Designing a minibinder against a carboxymuconolactone decarboxylase family protein

The target is a carboxymuconolactone decarboxylase family protein from Actinomycetes.

Target sequence: MNERFQRGAARQAELGGPGGIRGRVYGQLADIAPDLHRFAVEFAYGDIHSRPGLDAGRRELVIIGALIALGDTRPQLEAHLGSALNAGVTPGEIVEAVLQALPYAGFPRVLSAMTVARGVLAARDLLPLTDSIAQ

The site lies near its N-terminus and combines helical surfaces with a glycine-rich loop. The binder is a 79-residue helical protein that meets the site through its first two helices.

Starting binder sequence: SISFPAAFAVAIKLLKEPEDYYRLYPMVDDTYDEKTESEEDRQAAVRRMLRRLESYLKSRGYSDEDTARVVQAQYDFFN

Co-folded model of the target and the binder:
Amino acid sequence: MNERFQRGAARQAELGGPGGIRGRVYGQLADIAPDLHRFAVEFAYGDIHSRPGLDAGRRELVIIGALIALGDTRPQLEAHLGSALNAGVTPGEIVEAVLQALPYAGFPRVLSAMTVARGVLAARDLLPLTDSIAQ
Amino acid sequence: SISFPAAFAVAIKLLKEPEDYYRLYPMVDDTYDEKTESEEDRQAAVRRMLRRLESYLKSRGYSDEDTARVVQAQYDFFN
């Protein structure tokens, strides 16, 4: 198997894990467009995500910001919020990243994205956030 | 037990064609994501997936030894 596949598959597995939906998305599309999973593994993960110049957690925050701005990306947003947590981004950092999109994406997209983030954090028993508690 | 990346590292090493990885990934990931009401139901789902994976790999011409190693790694991830 080629290096793009090896590098991409290893990265996808590292970022996957509990609560991931990637299996459902690629599995249900396998009978119509099986190459979509290959493109994600080789190109998105192997060629881009695995580059050394930016760590995986920071890459996930950039991806999350792009998905918020696109809108109507709930399955991908859920998956990448999970990947950010798996890469060591904290729940508080996730909230700050979603808030940071507000001046650029607007309230409707950010409110929707924050609702998705709440669901991902709740599913992992990470709520309430301790650093959000007023003194 | 072993981690999700460790179990998949065994598959990446032993699978001869990327197509087989793309078939394996959803089988394992969907089983992990499946909501079950008891440990017995969870183990039944895991065993069903492992049998499907074993049948698939044998149909693709993998040796009994390589099939067993890939299947065992996935079992170890769940247990």

All structures and outcomes here are computed, not measured. Each trial mutates the best design so far, called the parent, and is judged against it.

1. The mutations are F to I at position 4 and E to K at position 17. In the binder's first helix, F4 rests on target A13, G16 and G17, while loop residue E17 grazes target M1. Against the parent, predicted binding is weaker. The variant has no reliable placement on the target. Branched isoleucine may cover this shallow surface less well than a ring, though the charge reversal could also be responsible.

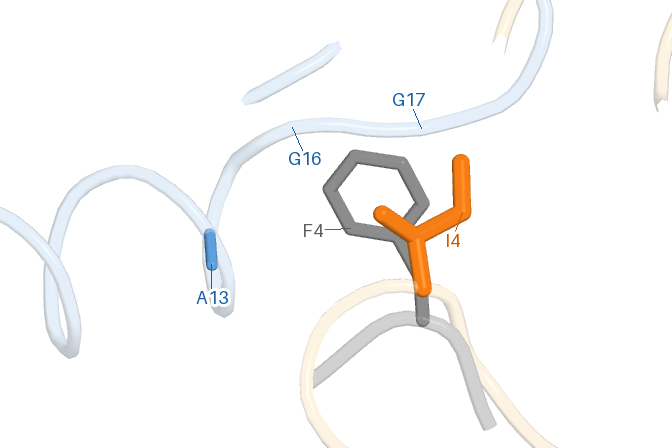
F to I at position 4 beside target A13, G16 and G17, with the old side chain gray, the new one orange and target residues blue. Only one of the repeated predictions is pictured each time, with dashes for its possible hydrogen bonds; the text follows the consensus of the predictions, so the two can differ.

2. Consider F to L at position 4 with P to V at position 5. Binder F4 covers target A13, G16 and G17, and its neighbor P5 lies against target A13 and E14. The pair is predicted to hurt binding. The modelled complex is uncertain, and losing either the flat ring or the rigid proline might disturb the fit around target A13.

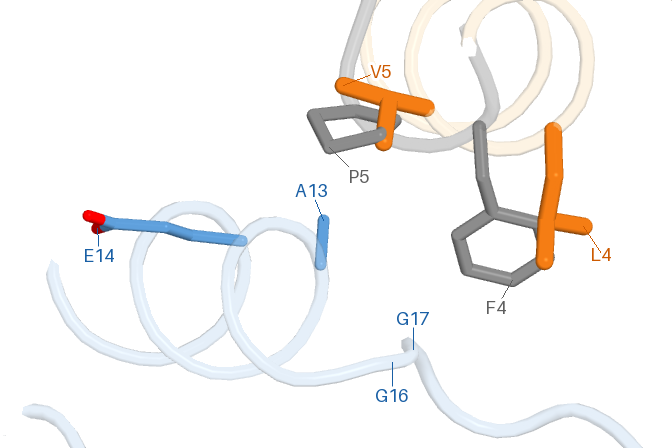
F to L at position 4 and P to V at position 5, with target A13, E14, G16 and G17.

3. This trial combines E to V at position 17 with D to G at position 30. Binder E17 scarcely reaches target M1, whereas D30, in the second helix, hydrogen-bonds to the backbone of target R24. Carrying both, the binder is expected to bind worse than the parent. No dependable complex emerges. Glycine cannot supply that side-chain bond and may loosen the helix, but its effect is not separated from valine's.

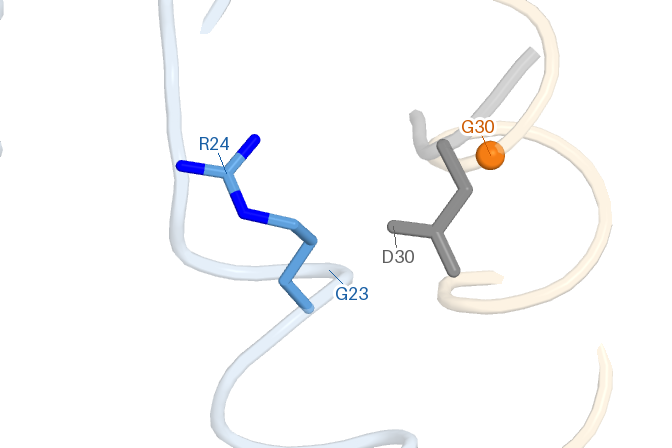
D to G at position 30, laid onto the parent's pose, with target G23 and R24.

4. The mutation is K to I at position 16, where the binder's loop lysine brushes target M1. Introduced into the binder, it compromises predicted affinity. The binding geometry is unresolved, and so marginal an original contact does not explain the loss.

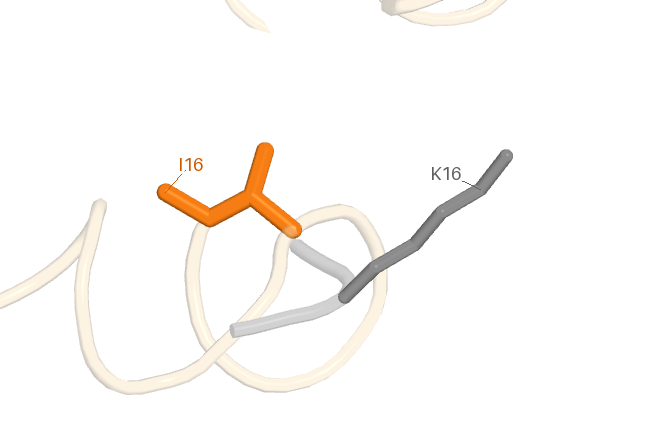
K to I at position 16, laid onto the parent's pose, with no target residue close enough to draw.

5. Next is Y to F at position 25, where the binder's second helix meets target Q12, G23 and H37. Computed affinity turns out lower. New contacts cannot be assigned with confidence. Since only a hydroxyl is removed, a polar tip probably matters beside the target's glutamine and histidine.

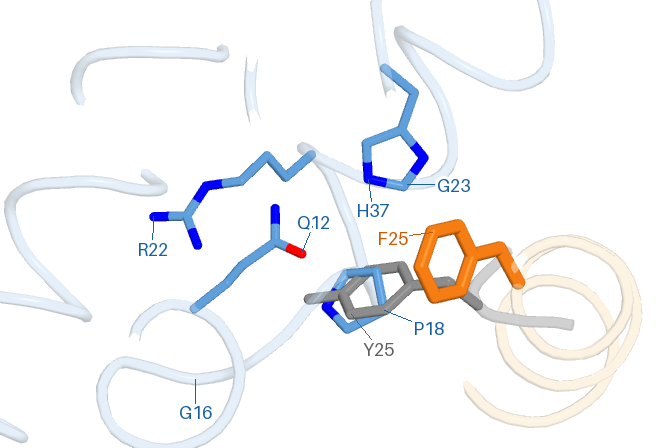
Y to F at position 25 among target residues including Q12, R22, G23 and H37.

6. Here P to R at position 5 accompanies K to L at position 16. Binder P5 sits against target A13 and E14, and K16 lightly touches target M1. The model says the pair weakens the interface. It offers no trustworthy arrangement, so there is no evidence that arginine pairs with target E14. Either mutation could account for the decline.

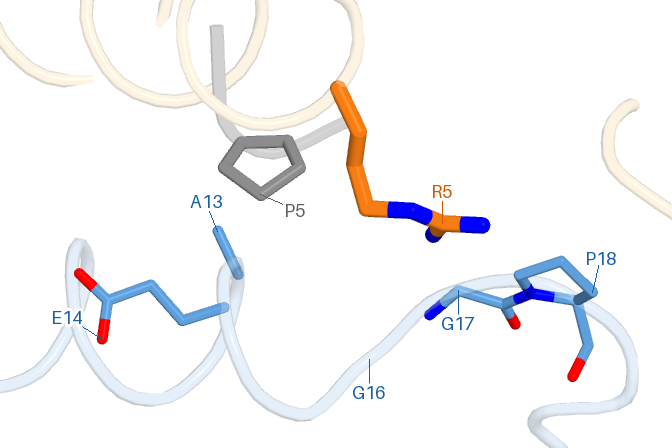
P to R at position 5, laid onto the parent's pose, near target A13, E14 and G17.

7. The mutation is K to W at position 16, replacing a binder lysine that only just reaches target M1. Relative to the parent, predicted binding is weaker. The variant's placement is doubtful. A large hydrophobic ring may suit this loop less well than a flexible, charged side chain.

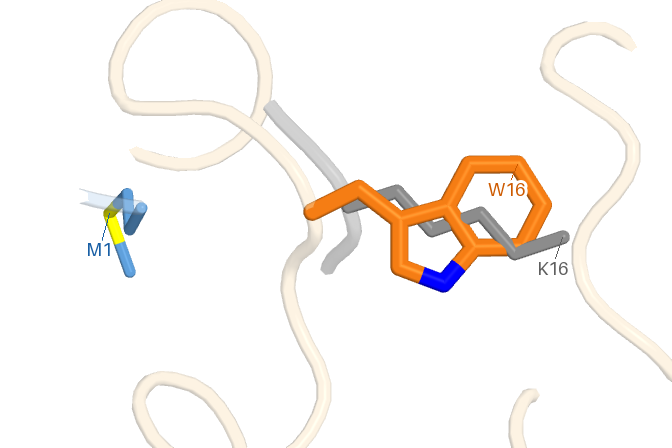
K to W at position 16 beside target M1.

8. Consider F to Y at position 4, whose ring lies over target A13, G16 and G17. The mutation is predicted to help binding, and this variant becomes the parent. Binder Y4 covers target A13, G17 and P18 and hydrogen-bonds to target R22. Keeping a flat ring while adding a polar tip apparently outweighs the contacts lost elsewhere: binder Y25 leaves target Q12, and binder P26 leaves target G23 and G27.

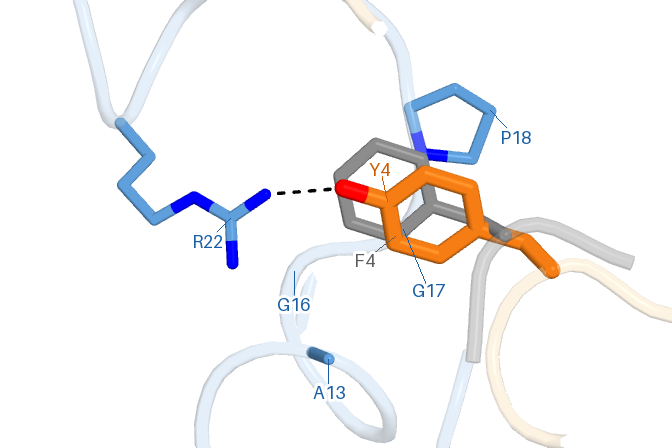
F to Y at position 4 with target A13, G16, G17, P18 and R22.

9. The mutation is Y to E at position 25. In this parent, binder Y25 touches target R22, G23 and H37, hydrogen-bonding to the histidine. Carrying glutamate, the binder is expected to bind about as well as the parent, which is retained. Binder E25 only skims target G23 and H37. Binder F8 and Y22 lose their packing against target A13 and R38, respectively, and binder Y21 loses its hydrogen bond to target Q12. The contacts do not explain why these losses are tolerated.

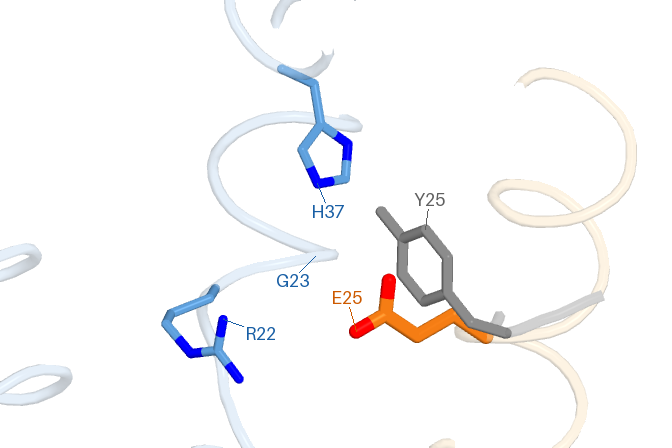
Y to E at position 25 with target R22, G23 and H37.

10. This trial pairs P to Y at position 5 with D to V at position 29. Binder P5 contacts target E14, and binder D29 forms a salt bridge with target R22. Introduced together, the mutations severely compromise predicted affinity. No convincing bound structure results. Valine cannot form the salt bridge and tyrosine may crowd the target helix, so either could contribute.

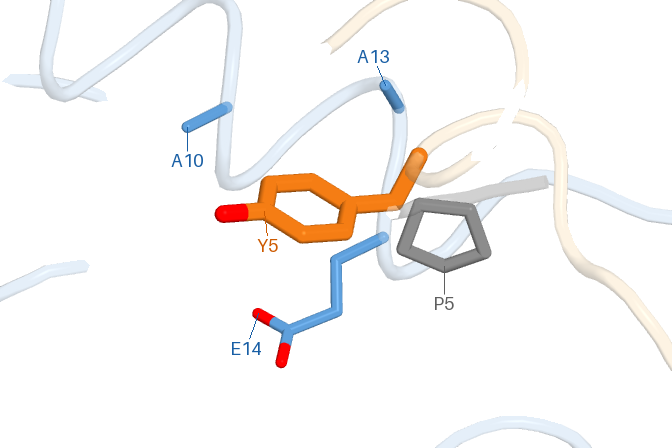
P to Y at position 5 with target A10, A13 and E14.

11. The mutations are Y to L at position 22 and Y to E at position 25. Binder Y22 lies against target F5, H37 and R38, while Y25 meets target R22 and G23 and hydrogen-bonds to target H37. Computed affinity turns out far higher, and both mutations pass into the new parent. Binder L22 keeps its predecessor's partners, and E25 makes a salt bridge and close contact with target R22, plus a hydrogen bond to target H37. Binder P5 gains contact with target A13 as binder F8 loses it, and binder Y21 trades its bond to target Q12 for contact with target M1. Because glutamate alone makes little difference in trial 9, leucine is needed for this gain. Its smaller size may let glutamate reach its partners, although leucine is not tested alone.

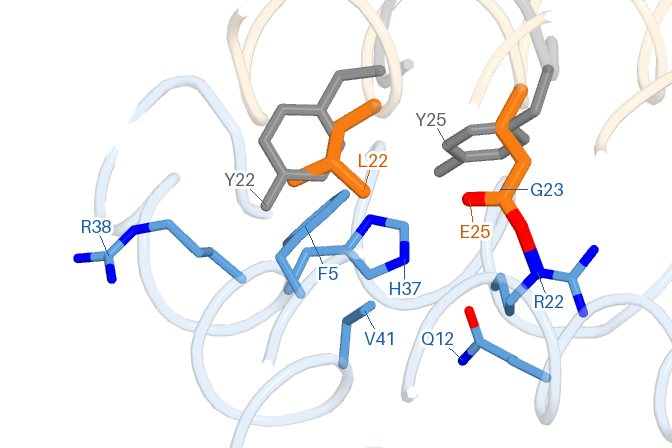
Y to L at position 22 and Y to E at position 25, with target residues including F5, R22, H37 and R38.

12. Here Y to G at position 4 joins P to H at position 5. Binder Y4 covers target A13, G17 and P18 and bonds to target R22, while P5 touches target A13 and E14. The model says the pair greatly weakens the interface. It cannot place the variant reliably. Removing the ring is a plausible cause, but histidine may share the blame.

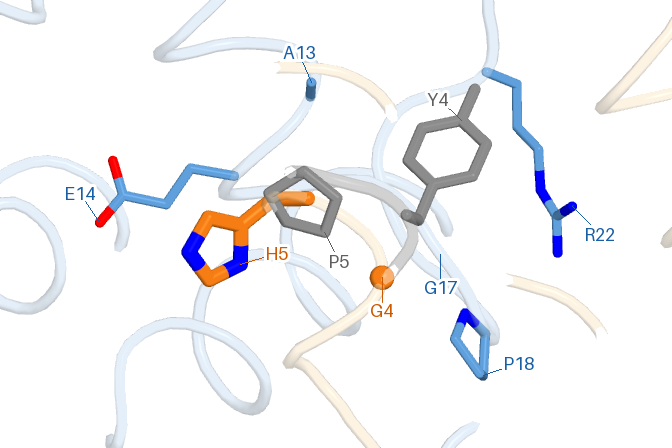
Y to G at position 4 and P to H at position 5, with target A13, E14, G17, P18 and R22.

13. The mutations are K to L at position 16 and E to D at position 25. Binder K16 now shares a backbone hydrogen bond with target M1, and E25 engages target R22 and H37. Against the parent, predicted binding is far weaker. The new contacts are uncertain. Aspartate keeps the charge but is one methylene shorter and may not reach, while replacing the lysine could be costly in itself.

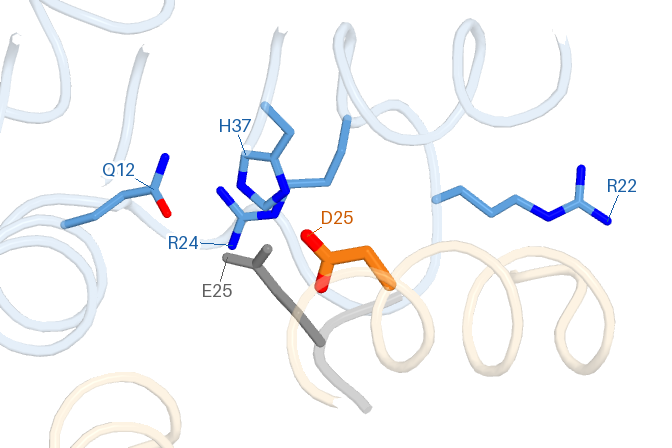
E to D at position 25 with target Q12, R22, R24 and H37.

14. Take L to R at position 15, a binder loop residue in glancing contact with target M1. It is predicted to hurt binding greatly. The complex is poorly defined, and the original contact offers little explanation. Leucine may support the binder's own fold in a way that charged arginine cannot.

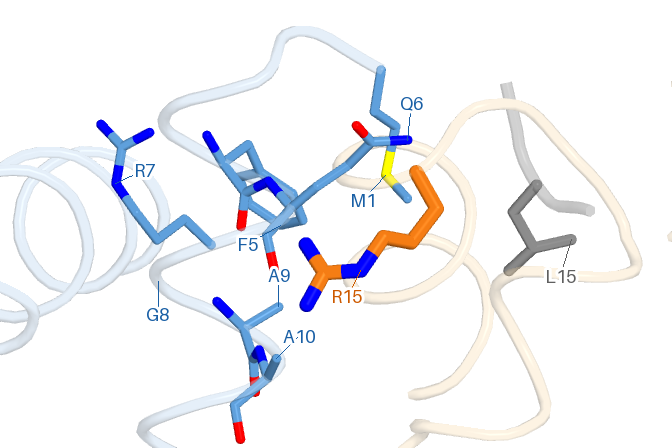
L to R at position 15, laid onto the parent's pose, near target M1, F5, Q6 and A9.

15. The mutation is K to V at position 16, where the binder's backbone hydrogen-bonds to that of target M1. Carrying valine, the binder is expected to bind far worse than the parent. No clear binding mode appears. A backbone bond needs no particular side chain, but branched valine may disfavor the loop shape that presents it.

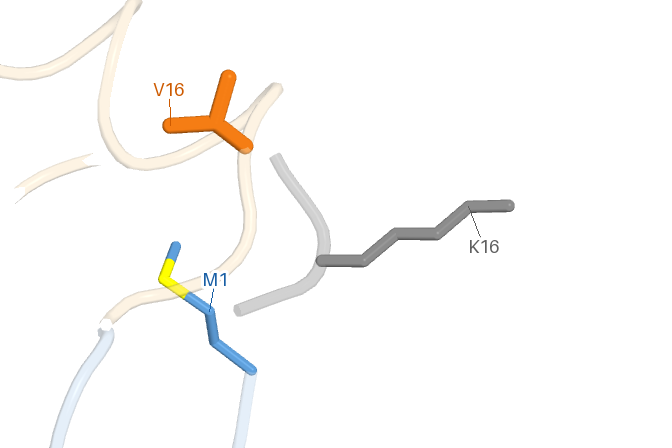
K to V at position 16, laid onto the parent's pose, beside target M1.

16. This trial combines F to Y at position 8 with L to R at position 15. Binder F8 and L15 make only faint contact with target A13 and M1, respectively. Introduced together, the mutations sharply reduce predicted affinity. The placement is unreliable. Arginine alone causes a large decline in trial 14, so the tyrosine cannot be judged.

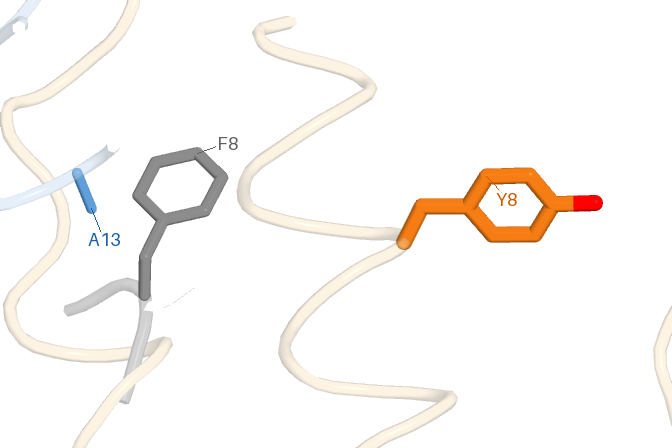
F to Y at position 8, laid onto the parent's pose, beside target A13.

17. The mutations are F to M at position 8 and D to T at position 33. Binder F8 grazes target A13, and D33, in the second helix, forms a salt bridge with target R24. Computed affinity turns out higher, and both mutations are kept. Binder M8 settles against target A13, T33 meets target G19, and binder D29 gains a hydrogen bond to that glycine's backbone. Binder P5 and E25 lose their packing against target A13 and R22, respectively. Flexible methionine and compact threonine may fit these small target residues more closely, but neither can be credited separately.

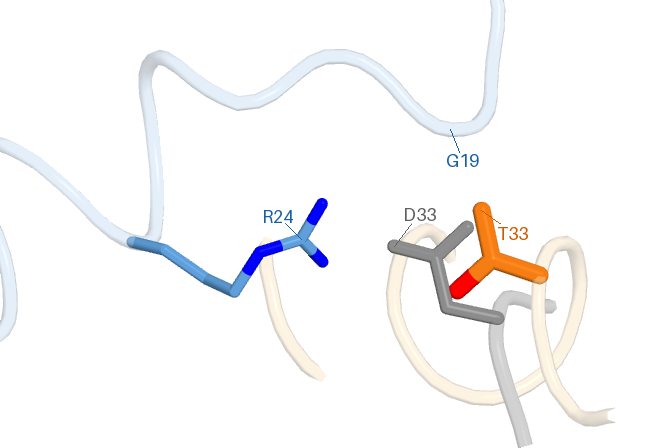
D to T at position 33 with target G19 and R24.

The best design is the variant from trial 17. It carries Y4, M8, L22, E25 and T33, has a confidently modelled interface, and is predicted to bind far better than the start.

Final binder sequence: SISYPAAMAVAIKLLKEPEDYLRLEPMVDDTYTEKTESEEDRQAAVRRMLRRLESYLKSRGYSDEDTARVVQAQYDFFN

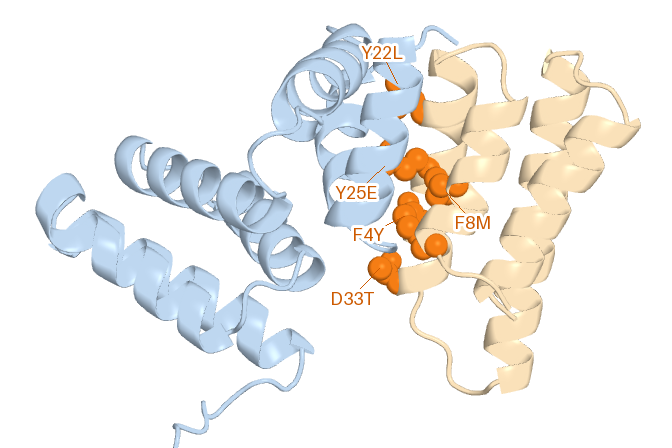
The final complex, with the target pale blue, the binder pale orange and side chains that differ from the start as orange spheres.

The predictions favor a first binder helix that covers the target's small residues. Tyrosine suits position 4, over target A13, G17 and P18. Binder P5 meets target E14, M8 meets target A13, and I12 spans target Q6, A9 and A10.

In the second helix, they favor hydrophobic contact around target F5 from binder P18, Y21 and L22, with the leucine also reaching target H37 and R38. Glutamate at position 25 does well alongside that leucine, although it is not among the final design's main contacts. Farther along, acidic side chains suit positions 29 and 30, which bond to the backbone of target G19 and form a salt bridge with target R24, respectively. Binder Y32, T33 and, from the fourth helix, F77 together cover the target loop at P18 and G19.

The predictions disfavor arginine at position 15, hydrophobic replacements for binder K16, and phenylalanine at position 25. Variants that remove the ring at position 4, the proline at 5, or the aspartate at 29 or 30 also fare worse, though always with a second mutation present, so keeping those features is the cautious choice.